Nanobody substitutions at a mixed polar and nonpolar site on MprA

The site considered here on MprA, a response regulator from Burkholderiaceae, posed a problem of mixed chemistry. Its loops, helices and strand placed charged groups, nonpolar side chains and exposed backbone close together, and a binder covering such a surface must compensate for the water it strips from polar atoms. All structures and binding outcomes described here were computed, and none was measured.

Target sequence: MHQPLRILVVDDHELGAQAVALAMTFAGYEAQFAFSGEDALRRLASWTPDIAILDVNMPPPNGFQLAATLRGRRDTEGIYLIAHTSMEESEVQNQGVQAGFDAFCRKGAGADPLMAIISDVQAPN

Starting nanobody sequence: QLQLVESGGGLVQAGGSMRLSCAASRNTRVPPVGWHRQAPGKQRELVAKIGIRSTDYADSVKGRFTISRDNTKNTVYLQMNSLKVEDTAVYYCAAYYVSTKQEYWGQGTQVTVSS

Structure prediction before any mutation:
Amino acid sequence: MHQPLRILVVDDHELGAQAVALAMTFAGYEAQFAFSGEDALRRLASWTPDIAILDVNMPPPNGFQLAATLRGRRDTEGIYLIAHTSMEESEVQNQGVQAGFDAFCRKGAGADPLMAIISDVQAPN
Amino acid sequence: QLQLVESGGGLVQAGGSMRLSCAASRNTRVPPVGWHRQAPGKQRELVAKIGIRSTDYADSVKGRFTISRDNTKNTVYLQMNSLKVEDTAVYYCAAYYVSTKQEYWGQGTQVTVSS
Repeated sequence: MHQPLRILVVDDHELGAQAVALAMTFAGYEAQFAFSGEDALRRLASWTPDIAILDVNMPPPNGFQLAATLRGRRDTEGIYLIAHTSMEESEVQNQGVQAGFDAFCRKGAGADPLMAIISDVQAPN
Repeated sequence: QLQLVESGGGLVQAGGSMRLSCAASRNTRVPPVGWHRQAPGKQRELVAKIGIRSTDYADSVKGRFTISRDNTKNTVYLQMNSLKVEDTAVYYCAAYYVSTKQEYWGQGTQVTVSS
């Protein structure tokens, strides 16, 4: 019984969040988007993703704060968390690990780098 | 390079229980980890695998074996209950990275179930 992975995209850049979610939907995933950390938390009350893609540069709660919140809750602590940022990995890696991120993906090359990370997370053929 | 190390094997009486561990050398939630086994004279077969959302089991072990993961320890477990003589095998853990097409296998741990 294979249902598509559920992906939540959280980014205060609304067109960017929608574009990523659309790419995930086209690839066969069940995708939703949120435009703030608060909006993301509201959506989680009724829909639990397998993977969350979090922009780290958002008004509070920012992506680091949101990741830490999710890790502190039993119902969301298991979500695979991807930090999605225009910053270099070396600039954010320590904060990302401390906040509970599982992976880092730099913005700027479309959805393909995210797709590669997601393909390693789900079961291969 | 990912390293996988199995432990927990040994001798157990039929009907008994045993837990295998697969420790990973990287602090990641890696692609699905599979437990495989190879009995003498037989081909290696998948026993159980665990992804981020779901688990799958071979029909021969459903209801008796449970795969689980502790991400804080980078360890995947195989709890084996109601063991049968036909469960006797070398058990391996393995992971496959689709993005790099790399397979990683542990060295194996012997499980022997006596009647």

Residues were numbered sequentially along each chain, without an antibody numbering scheme. Each variant carried one substitution in the incumbent, the best nanobody up to that point, and was compared with it.

R53W replaced the binder's Arg53 in CDR2, which formed a salt bridge with target Asp50, hydrogen-bonded to the Pro4 backbone and lay against Gln3 and Leu5. With R53W in place, predicted binding fell. No reliable pose emerged, but the neutral indole may have given up arginine's polar contacts without compensation.

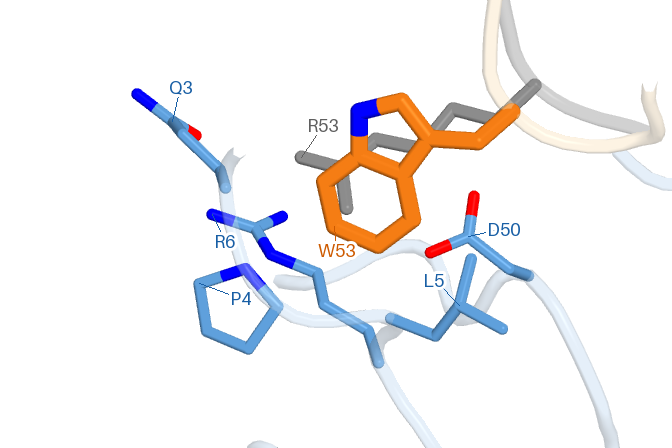
R53W is overlaid on the incumbent's pose, with the old side chain gray, the new one orange and target Gln3, Pro4, Leu5 and Asp50 blue. Each close-up shows one of several predicted models, with close polar atoms joined by dashes; a bond that most other predictions lack is treated as absent in the text.

P31L altered a CDR1 proline that only grazed target Asp120 and Val121. The computed verdict was impairment. The variant could not be placed with confidence. Since proline's contacts were so slight, its restraint of the loop backbone may have been what mattered.

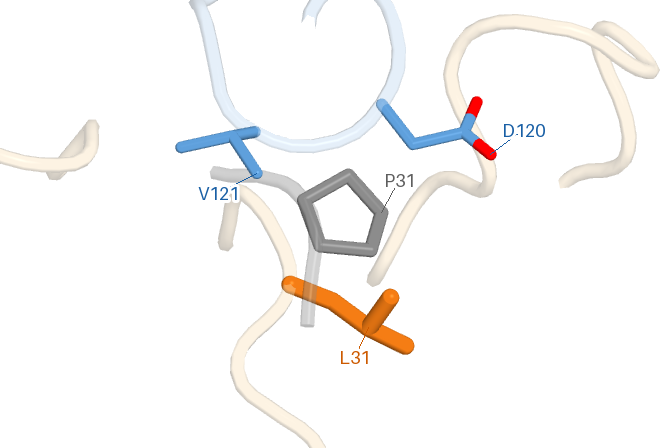
P31L is overlaid on the incumbent's pose beside target Asp120 and Val121.

I52S changed the CDR2 isoleucine that rested on target Ile51 and Val121. Predicted affinity was reduced. The binding geometry was uncertain, but a small, polar serine would plausibly cover these nonpolar residues poorly.

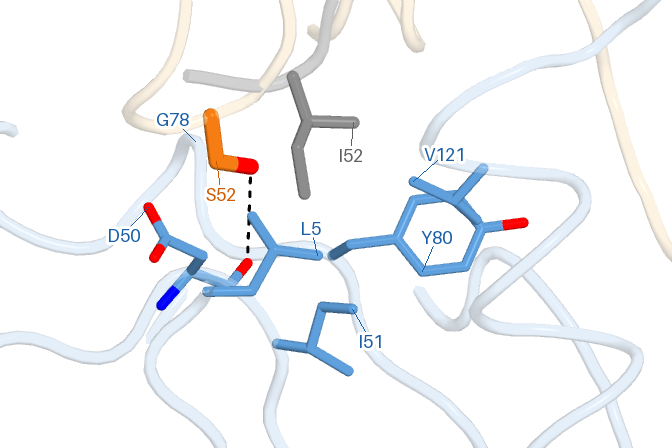
I52S is shown with target Ile51, Tyr80 and Val121.

R53S put serine in place of the arginine paired with target Asp50. With this substitution, modelled binding fell. No dependable pose was obtained; serine presumably offered nothing to offset the lost ion pair.

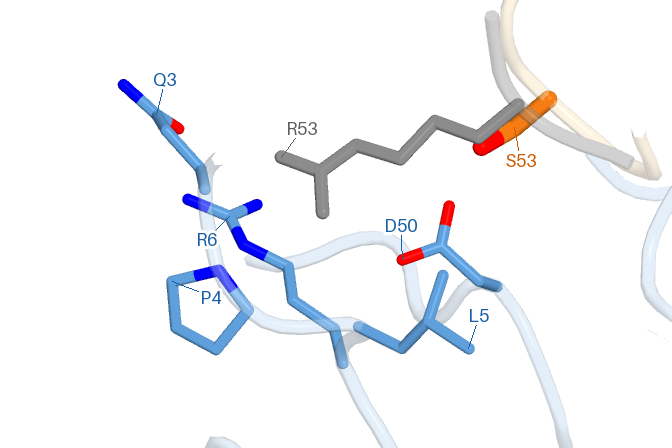
R53S is overlaid on the incumbent's pose near target Gln3, Leu5 and Asp50.

R53Y introduced a phenol where the same arginine met target Leu5 and Asp50. The prediction was impaired binding. The new contacts could not be established, leaving no sign that aromatic packing could stand in for arginine's interactions.

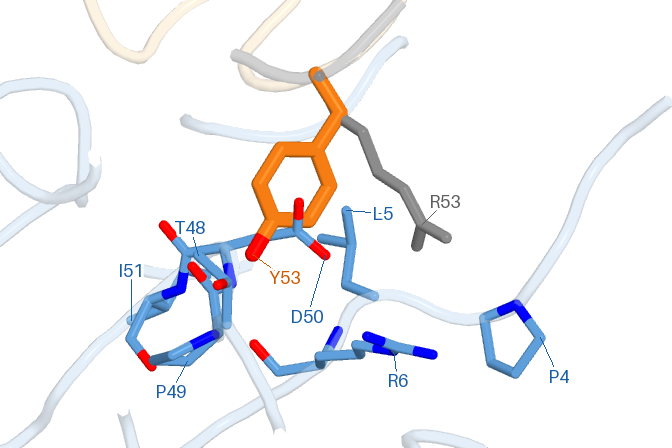
R53Y is overlaid on the incumbent's pose near target Leu5, Pro49 and Asp50.

I52P placed proline at the CDR2 position touching target Ile51 and Val121. Expected affinity was reduced, and the complex was poorly defined. Although nonpolar, proline probably lacked isoleucine's reach or distorted the loop.

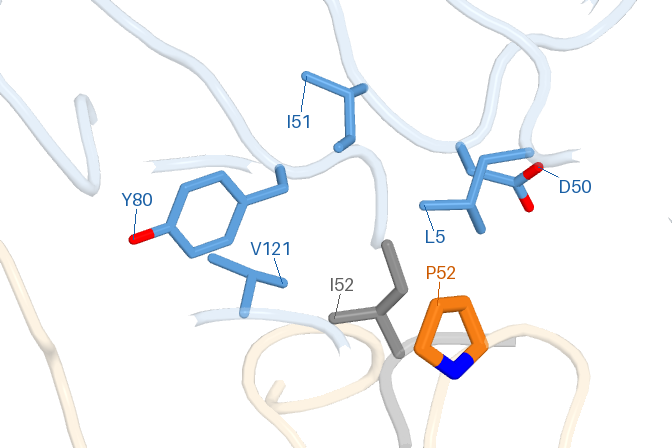
I52P is shown with target Ile51, Tyr80 and Val121.

R53H exchanged the arginine facing target Asp50 for histidine. With R53H in place, computed binding fell. No trustworthy pose resulted, but histidine, shorter and mostly uncharged at neutral pH, was probably a poor mimic of arginine.

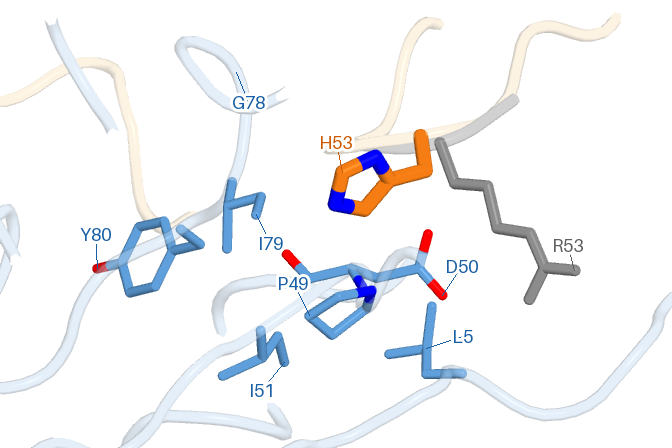
R53H is overlaid on the incumbent's pose near target Leu5, Asp50 and Ile51.

R53G removed the whole side chain that reached target Gln3, Pro4, Leu5 and Asp50. The predicted verdict was essentially no change, and the starting design remained the incumbent. Glycine merely brushed target His2 and Leu5, and the nanobody shifted. Binder Arg29, Ile52 and Asn71 gained packing against target Arg71, Tyr80 and Gly78, respectively. Meanwhile, binder Pro32 left target Ala123, and binder Val98 and Ser99 lost their backbone hydrogen bonds to target Asp120. Glycine's flexibility may have allowed a compensating arrangement unavailable to the other replacements.

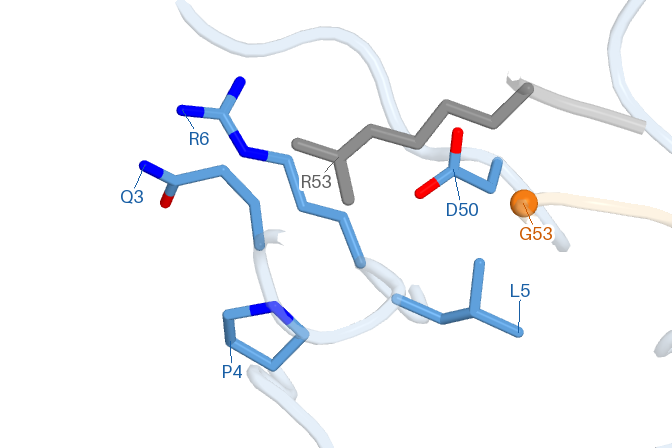
R53G is shown with target Gln3, Pro4, Leu5 and Asp50.

P32W replaced the CDR1 proline lying along target Val121, Gln122, Ala123 and Pro124. Predicted affinity improved, and this variant became the incumbent. Tryptophan packed against target Gln122 through Pro124 and hydrogen-bonded to the backbone of Val121 and Gln122. Binder Thr28 also gained contact with target Asp102, while binder Ile52 traded target Ile51 for Tyr80. Proline cannot donate a hydrogen bond, so the gain plausibly came from supplying a partner for exposed target backbone.

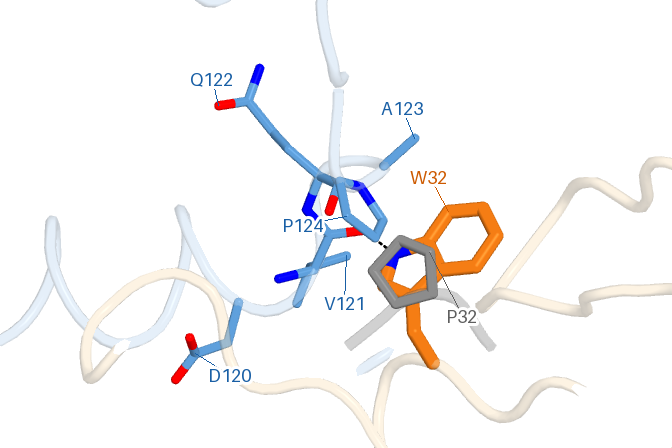
P32W is shown with target Asp120 through Pro124.

I52R introduced a charge where the binder's isoleucine now touched target Tyr80 and Val121. With I52R in place, modelled binding fell sharply. No pose could be assigned confidently. Together with the serine and proline results, this suggested that the patch suited a branched hydrocarbon side chain.

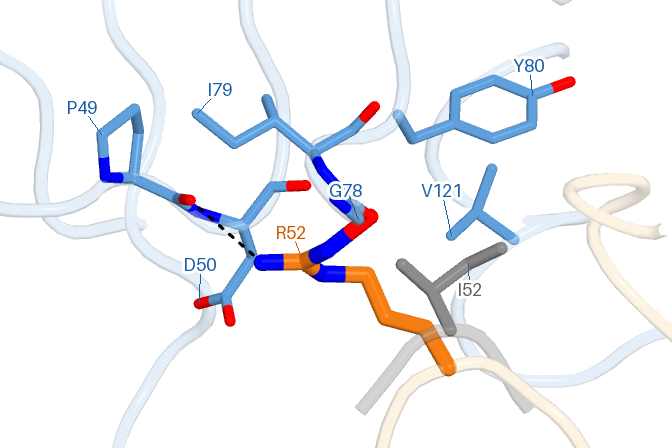
I52R is shown with target Asp50, Tyr80 and Val121.

V98Q changed a CDR3 valine that touched target Pro124 and hydrogen-bonded through its own backbone to target Asp120. The computed verdict was improvement, and the substitution was carried forward with P32W. Glutamine kept the backbone bond and lay against target Ser119 instead of Pro124. Its longer, polar side chain may have better matched this polar part of the helix.

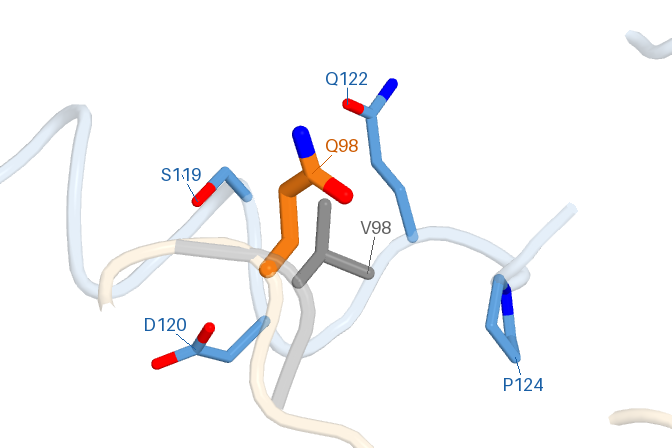
V98Q is shown with target Ser119, Asp120 and Pro124.

T28F enlarged the CDR1 threonine resting against target Asp102. Predicted affinity was greatly reduced. Phenylalanine made no consistent target contact, suggesting that a bulky nonpolar ring could not take threonine's place beside the carboxylate.

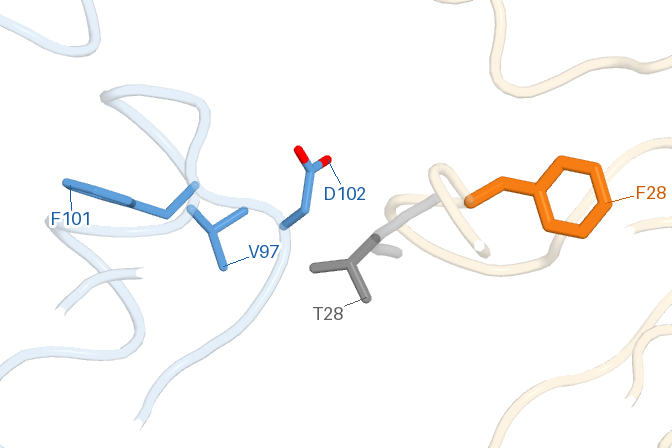
T28F is shown with target Val97, Phe101 and Asp102.

Y96N replaced a CDR3 tyrosine in marginal contact with target Pro124. With Y96N in place, expected binding stayed about level, and the incumbent was retained. Asparagine had no persistent partner on the target, so the position appeared peripheral.

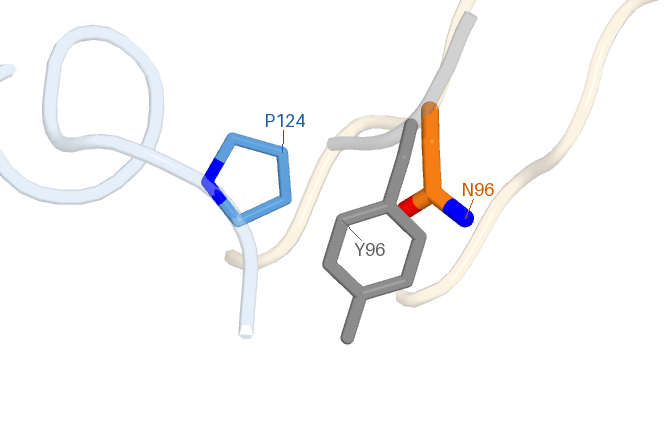
Y96N is shown with target Pro124.

P31I altered the binder's Pro31, which by then sat against target Tyr80, Asp120 and Val121. The predicted verdict was severe impairment. The variant had no well-defined pose. As with leucine, hydrophobicity apparently could not replace the shape and rigidity of the ring.

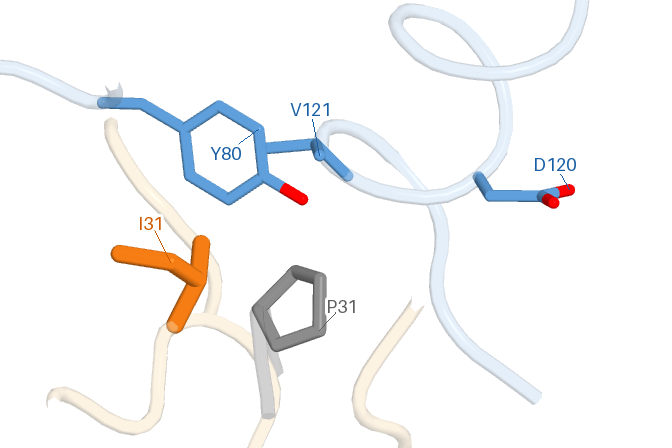
P31I is shown with target Tyr80, Asp120 and Val121.

S99R changed a CDR3 serine that touched target Ala116 and hydrogen-bonded to target Asp120 through both backbone and side chain. Computed affinity was greatly reduced. Arginine preserved the packing and backbone bond but lost the side-chain bond and formed no salt bridge. Binder Arg53 gained a bond to the target Pro4 backbone, evidently without making up the difference. A short, well-placed hydroxyl seemed to suit this aspartate better than a long cation.

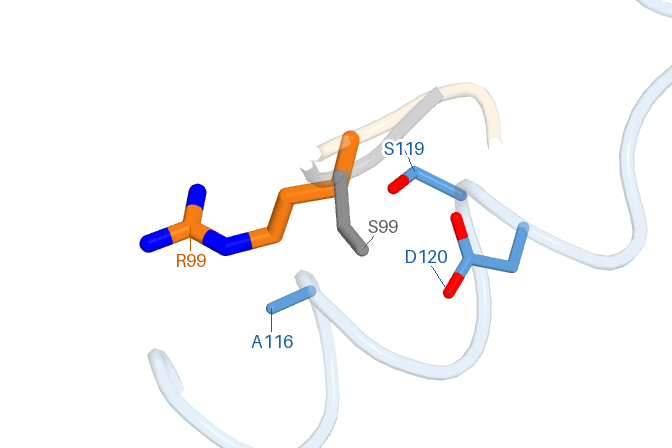
S99R is shown with target Ala116, Ser119 and Asp120.

P31A put a methyl side chain where proline met target Tyr80, Asp120 and Val121. With P31A in place, predicted binding fell steeply, and no reliable pose was found. Small and large replacements had both fared worse, pointing to a need for proline itself more than to a size limit.

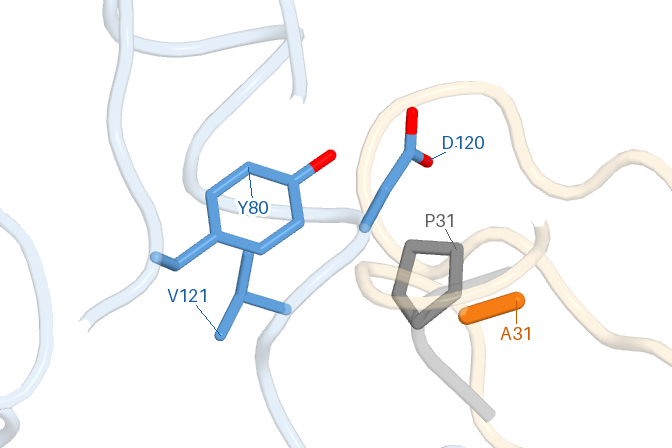
P31A is overlaid on the incumbent's pose near target Tyr80, Asp120 and Val121.

W32N exchanged the CDR1 tryptophan, which covered target Val121 through Pro124 and bonded to the Val121 and Gln122 backbone, for a small amide. The modelled verdict was improvement, making this variant the incumbent. Asparagine hydrogen-bonded to the backbone of target Asp120 and Val121 and kept the packing against Pro124, while binder Asn27 gained contact with target Val97. Hydrogen-bond placement thus appeared to matter more here than a large contact surface.

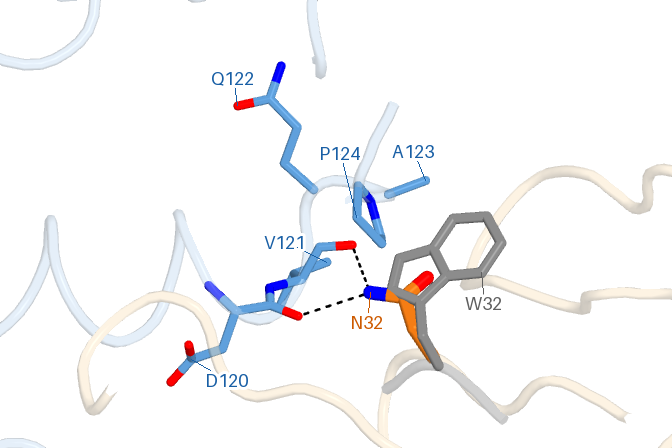
W32N is shown with target Asp120 through Pro124.

R29E reversed the charge of a CDR1 arginine that lay near the like-charged target Arg71, formed a salt bridge with Asp102 and bonded to the Gly78 and Ile79 backbone. Expected affinity was greatly reduced. The new geometry was unresolved, but glutamate probably repelled target Asp102 and could not donate hydrogen bonds to backbone carbonyls, outweighing any attraction to Arg71.

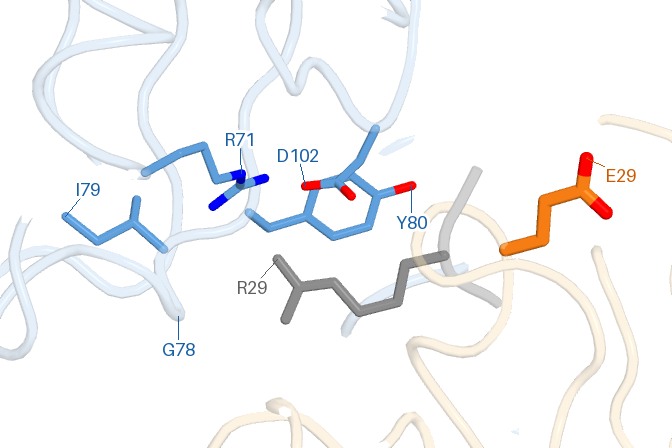
R29E is shown with target Arg71, Gly78, Ile79 and Asp102.

N32T replaced the binder asparagine that bonded to the backbone of target Asp120 and Val121 and touched Pro124. With N32T in place, computed binding fell sharply. Threonine kept the target Asp120 and Pro124 contacts but bonded to the backbone of Gln122 instead of Val121. Binder Lys49 and Ile52 gained packing against target Pro124 and Ile51, respectively. The bond to target Val121, made by tryptophan and asparagine but not by proline or threonine, may have been the distinguishing feature.

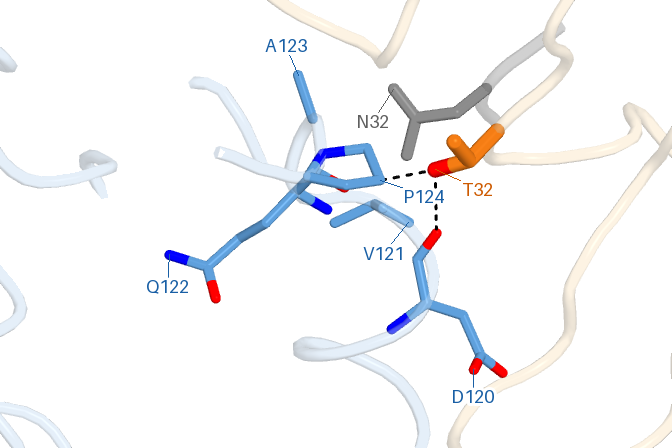
N32T is shown with target Asp120 through Pro124.

The best design overall differed from the start by P32N, reached by way of tryptophan, and V98Q. It was predicted to bind far better than the starting nanobody, although its interface was modelled with only moderate confidence.

Final nanobody sequence: QLQLVESGGGLVQAGGSMRLSCAASRNTRVPNVGWHRQAPGKQRELVAKIGIRSTDYADSVKGRFTISRDNTKNTVYLQMNSLKVEDTAVYYCAAYYQSTKQEYWGQGTQVTVSS

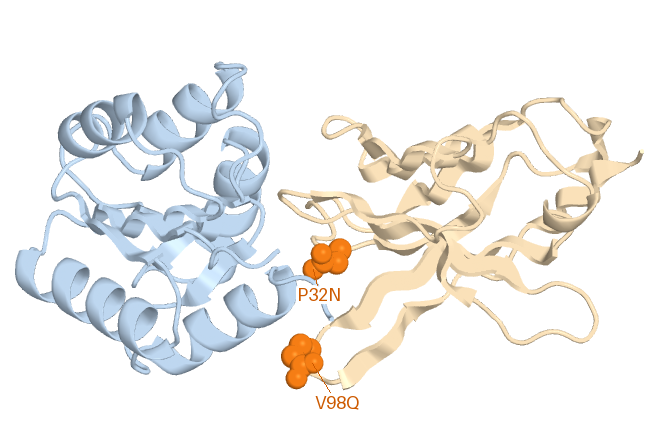
The final complex is shown with the target pale blue, the binder pale orange and the side chains that differ from the start as orange spheres.

Taken together, the predictions favored an interface resting heavily on the binder's CDR1. There they favored a compact threonine at position 28 against target Asp102, arginine at 29 to engage that aspartate and the Gly78 and Ile79 backbone, and proline at 31. Position 32 was best served by a hydrogen-bond donor that reached the target Val121 backbone, with asparagine preferred. In CDR2, they favored nonpolar isoleucine at 52 against target Tyr80 and Val121, and arginine at 53 opposite target Asp50, although glycine did about as well in a shifted pose. In CDR3, they favored glutamine at 98 beside target Ser119 and serine at 99, both bonded to target Asp120, while position 96 tolerated asparagine. The predictions argued against replacing binder Pro31, and against phenylalanine at 28, negative charge at 29, threonine at 32, polar residues or proline at 52, aromatic residues or serine at 53, and arginine at 99.